Student: Which surface of Copper resistance protein C, from Enterobacteriaceae, does this minibinder cover?
Target: MRHLTHQYPAANAQVTAAPQAITLNFSEGVETGFSGAKITGPKNENIKTLPAKRNEQDQKQLIVPLADSLKPGTYTVDWHVVSVDGHKTKGHYTFSVK
Starting binder: DENFNPGISPEELKELYRKAIQLLREFIRKSKNPEHIRAASELIAEIEKALAEPGVSLKTLFRDFRRYLKAYREIERKVEAESQ

Folding the sequences together gives this model.
């Protein structure tokens, strides 16, 4: 079963420190070249990210580094993943920075 | 077909086909090994032919994508090993 199991920041979380990256953990290994996330800021602006990468010590974790510090507000993460078995899954969630 | 539901539309799956071609072209640009370049070029040609074929069922598209993905991973591994 191919689905998101954990994320940082967590869905609906309020974090006090702006994260350096969004991390997404899945139930199966991920194909980084086919996977990613789009992050929308509190003013509906696109948040600049660096290329997604896989944690090589945990091939089920996709890491999406942020180019800049996030300002306070609510952020929307729209993610998509292609698992090593070829299935594509997508979803979204929000988190906030105080 | 009746019991087959991969959770993806044919249009979305063809977008993955196009993404695979894009990634394989990147491997061609950075590889220094003629055999790896040839393998990537041959896979691109196969995928392009599949994209051009009208009326292909979703079941066939998904089956073939899984095969292409396996081939893609082998090429990726070989190209990445060139810098080791």

Tutor: It covers the target's Gly33 and Phe34, on a short helix, the nearby loop residue Glu31, and the strands and turn from Val82 to Lys88. The binder meets them mainly with helices 1 and 3. The structures and binding effects here, however believable, are computed rather than measured.

Student: What happens to the binder with K19D and F62W?

Tutor: This mutant is predicted to bind worse. In helix 1, Asp19 lies against the target's Phe34 as lysine does. In helix 3, Phe62 rests on the target's Gly86 and His87, while the bulkier tryptophan keeps only His87. Either replacement could be responsible.

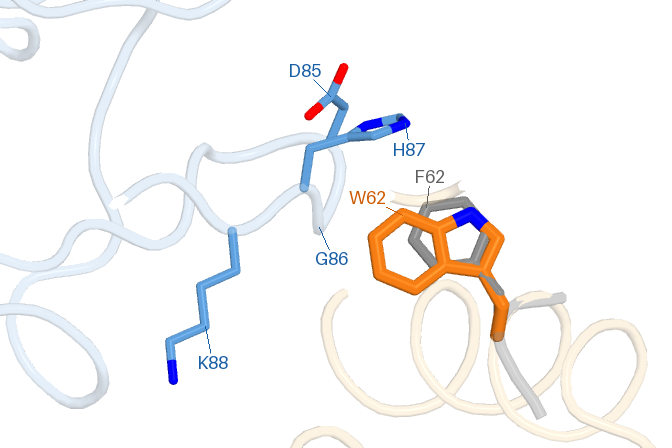
F62W beside the target's Asp85, Gly86, His87 and Lys88, with the old side chain gray, the new one orange and target residues blue. In every panel, a dashed line is a polar contact in that particular model; some don't hold up in repeat predictions, and the text doesn't count them.

Student: And K14Y?

Tutor: Predicted binding is essentially unchanged. Neither side chain at this helix 1 position makes lasting contact with the target, so the starting design remains the running best.

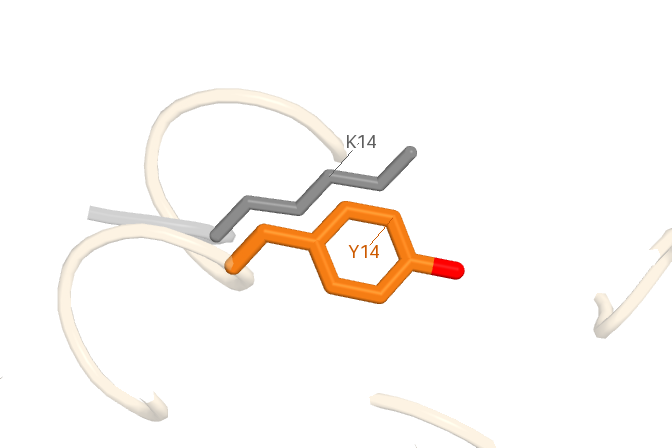
K14Y, with no target residue near enough to draw.

Student: What about F62M alone?

Tutor: It is predicted to weaken binding. Methionine only grazes the target's Gly86 and loses His87. A flexible chain probably covers this patch less well than a flat ring.

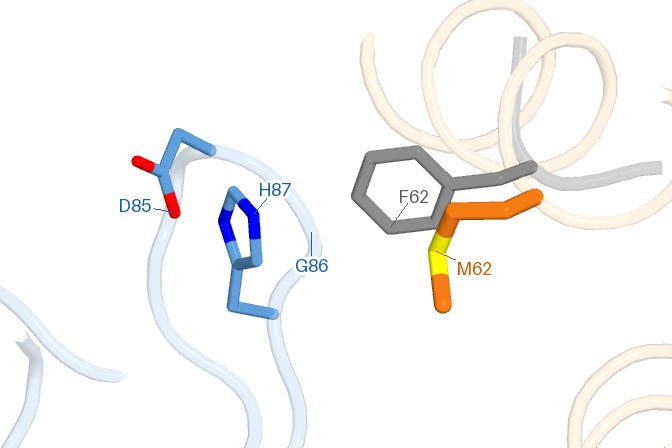
F62M near the target's Asp85, Gly86 and His87.

Student: How do P6R and R66K fare?

Tutor: The mutant ranks about level with the running best. Pro6, in the binder's opening loop, brushes the target's His87, while arginine there finds no regular partner. Arg66 in helix 3 hydrogen-bonds to the backbone of the target's Asp85, which lysine hardly reaches. Neither original contact seems essential.

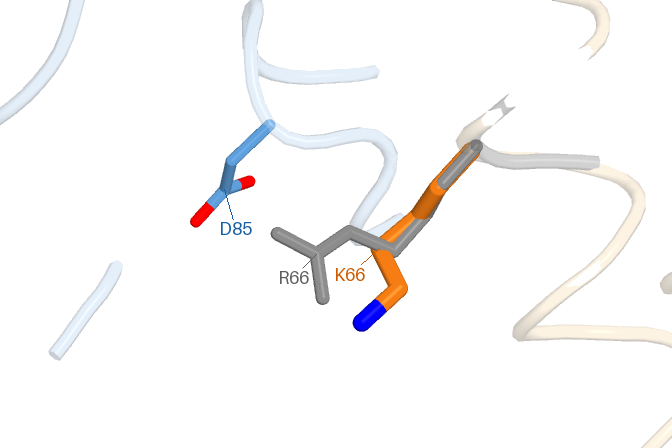
R66K beside the target's Asp85.

Student: What does L69Y do?

Tutor: It is predicted to diminish binding sharply. Leu69 in helix 3 sits against the target's Glu31 and Phe34, and with tyrosine the binder cannot be placed reliably. The larger ring and its hydroxyl may not fit there.

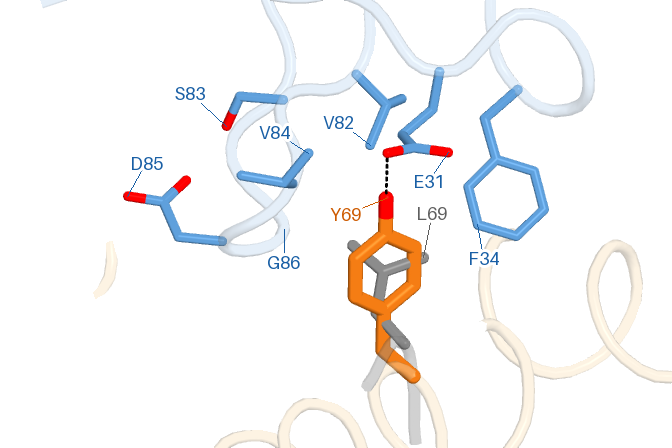
L69Y among the target's Glu31, Phe34 and Val82 through Gly86.

Student: Suppose A20S comes with F62K?

Tutor: That mutant ranks lower. Ala20 in helix 1 touches the target's Phe34, and Phe62 covers Gly86 and His87. Both become more polar, which may suit these spots poorly, but the modelled arrangement is too uncertain to show new contacts or divide the blame.

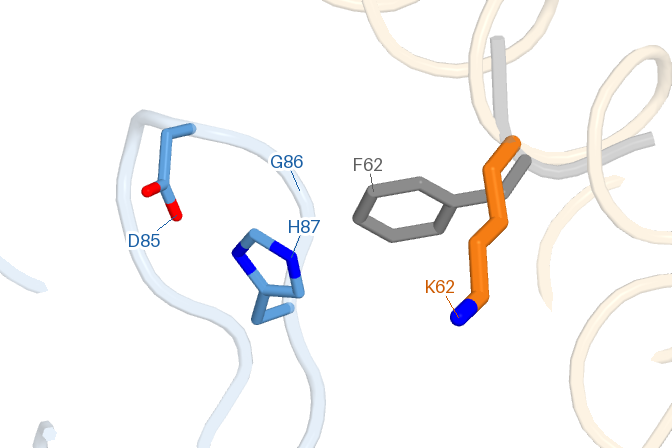
F62K near the target's Asp85, Gly86 and His87.

Student: And F62V?

Tutor: The prediction is weaker binding, with no dependable placement of the binder. Valine is hydrophobic but short and branched, so it probably cannot span the target's Gly86 and His87 like phenylalanine.

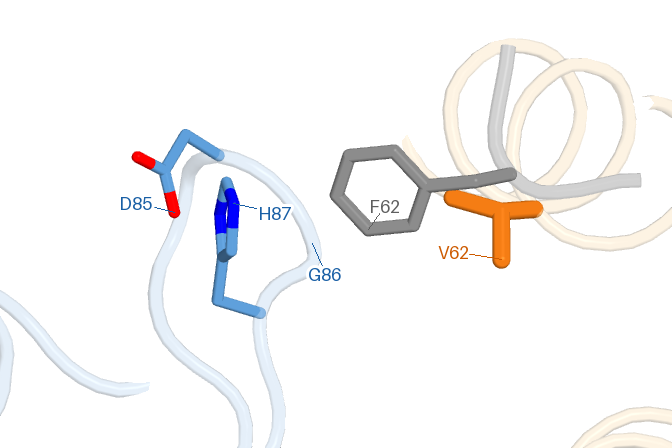
F62V with the target's Asp85, Gly86 and His87.

Student: What about F65V with R66A?

Tutor: The pair is predicted to bind far worse. In helix 3, Phe65 bridges the target's Phe34 and Gly86, and Arg66 bonds to the Asp85 backbone. The mutant's binding geometry is unresolved. Since the earlier mutant with Lys66 tolerates losing that bond, the missing ring is the likelier cause, though neither replacement is tested alone.

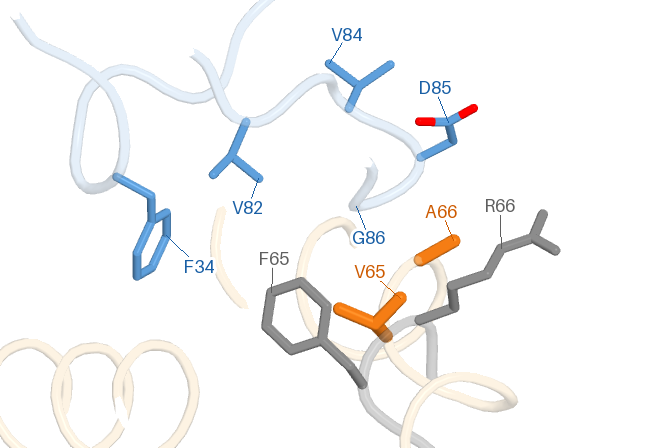
F65V and R66A near the target's Phe34, Val82, Val84, Asp85 and Gly86.

Student: How about K19R and E35K?

Tutor: Together they are predicted to boost binding, and both carry forward into a new running best. Arg19 keeps lysine's contact with the target's Phe34 and adds a hydrogen bond to the Gly33 backbone, plausibly through its longer reach. Position 35, in helix 2, stays clear of the target either way. The new bond may explain the gain, but a contribution from E35K cannot be excluded.

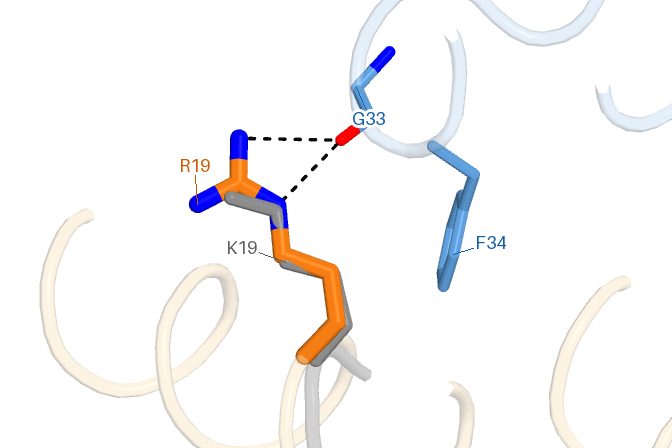
K19R beside the target's Gly33 and Phe34.

Student: What follows from E76R?

Tutor: It is predicted to strengthen binding and joins the running best. Glu76 in helix 3 puts a negative charge near the target's Glu31, whereas arginine forms a salt bridge with it. That apparently outweighs having the target's positive Arg54 nearby.

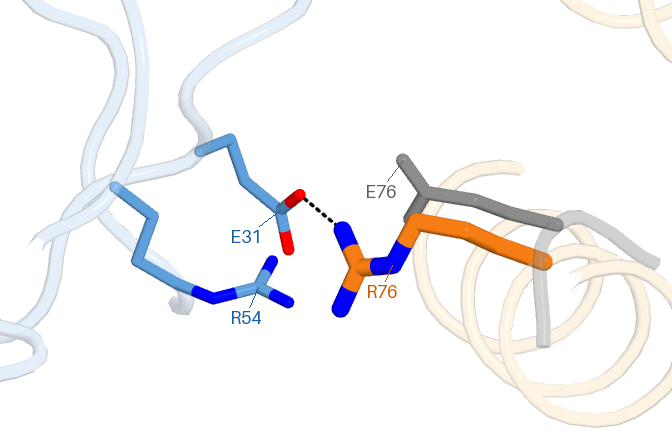
E76R with the target's Glu31 and Arg54.

Student: And L23R with R76E?

Tutor: This mutant ranks much lower. Leu23 in helix 1 covers the target's Gly33 and Phe34, but arginine keeps only Gly33. Glu76 trades the salt bridge for repulsion from Glu31, and the binder's Phe65 loses contact with the target's Val82. Undoing E76R presumably costs something, and the poorer packing may add to it.

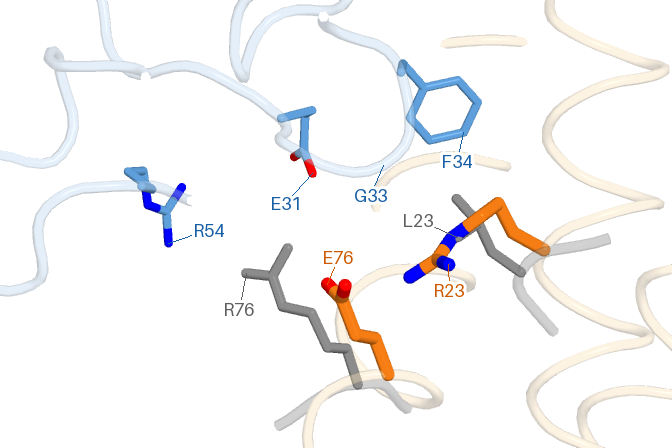
L23R and R76E near the target's Glu31, Gly33, Phe34 and Arg54.

Student: What do F62N and R76H do?

Tutor: They are predicted to diminish binding. Asn62 gives up the target's Gly86 and His87 for a hydrogen bond to Lys88, and the shorter His76 loses the Glu31 salt bridge. Elsewhere, the binder's Leu13 gains contact with Lys88, and its Leu16 with Phe34 and Lys88, while its Phe65 leaves Gly86 and its Arg73 loses a bond to the Val84 backbone. The gains do not seem to repay the losses.

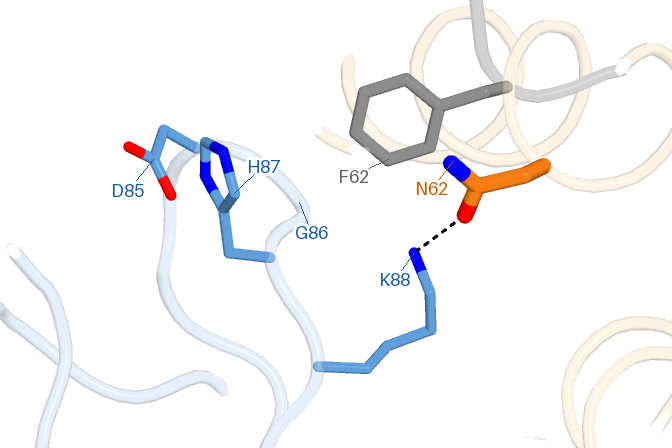
F62N beside the target's Asp85, Gly86, His87 and Lys88.

Student: What about A20V and E80K?

Tutor: Predicted binding weakens greatly. Val20 still touches the target's Phe34, though it may crowd a space that suits alanine. Glu80 in helix 3 forms a salt bridge with the target's Arg54, which lysine cannot keep. Their separate effects are unknown.

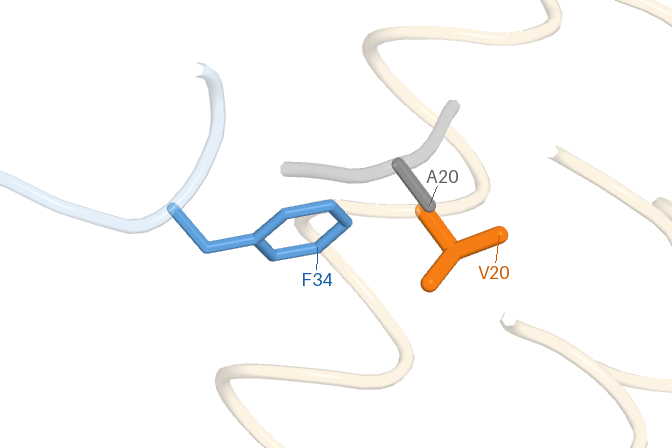
A20V against the target's Phe34.

Student: And N3D?

Tutor: It ranks higher and becomes the running best. Asn3, in the opening loop, skims the target's His87, while aspartate has no persistent contact. The binder's Leu16 gains packing against the target's Lys88, but the contacts do not clearly explain the improvement.

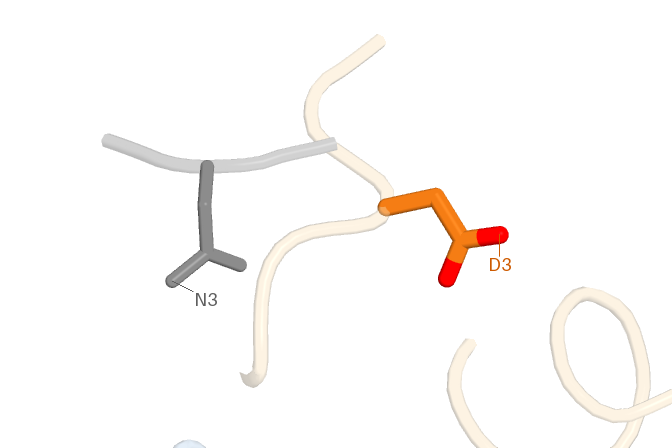
N3D, with the old binder laid onto the new pose and no target residue close enough to draw.

Student: How does N5D fare?

Tutor: It makes little difference to predicted binding and is not kept. In the same loop, Asp5 still lies on the target's His87 but lacks asparagine's hydrogen bond to the Lys88 backbone. The binder's Ile8 takes over from Leu16 against Lys88, and its Glu12 loses a salt bridge with the target's Lys90. This edge of the interface appears adaptable.

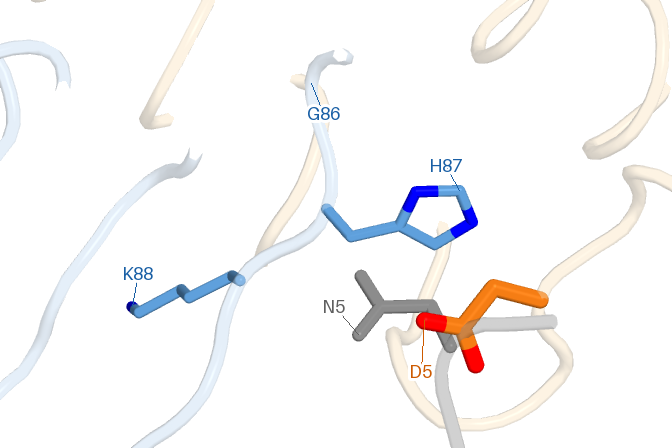
N5D near the target's Gly86, His87 and Lys88.

Student: What about R19Y with F62Y?

Tutor: The mutant is predicted to bind much worse, and its position on the target is uncertain. It removes the arginine that bonds to the target's Gly33 and adds a hydroxyl to the ring over Gly86 and His87. Either could be costly.

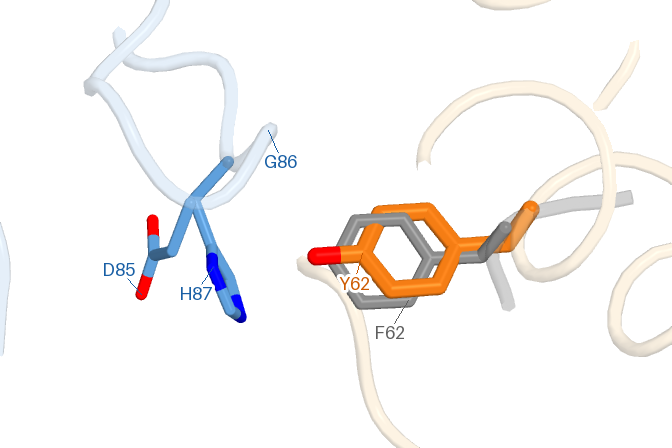
F62Y with the target's Asp85, Gly86 and His87.

Student: Which design is best overall?

Tutor: The one carrying N3D, K19R, E35K and E76R. It ranks far higher than the start, and its interface is predicted with confidence.
Final binder: DEDFNPGISPEELKELYRRAIQLLREFIRKSKNPKHIRAASELIAEIEKALAEPGVSLKTLFRDFRRYLKAYREIRRKVEAESQ

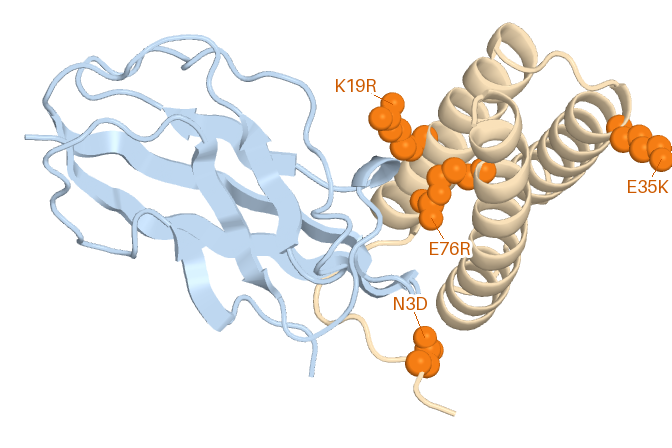
The whole final complex, with the target pale blue, the binder pale orange and side chains that differ from the start as orange spheres.

Student: So what does this target want from a binder?

Tutor: The predictions favor nonpolar packing around the target's Phe34, supplied by the binder's small Ala20, its Leu23 and Leu69, and the rings of Phe65 and Tyr72. Over the target's Gly86 and His87 they favor Phe62, since every mutant replacing it ranks lower, although only methionine and valine are tested alone.

Around that core, they favor the binder's Arg76 alongside Arg73, facing the target's Glu31, and probably Arg19 reaching the Gly33 backbone. Asp3 is preferred for unclear reasons, while binder positions 5, 6, 14 and 66 look more forgiving.

They argue against tyrosine at binder position 69 and a negative charge at 76. With less certainty, because those replacements come in pairs, they also discourage enlarging Ala20, shrinking Phe65, putting a charge at 23 or reversing the charge of Glu80.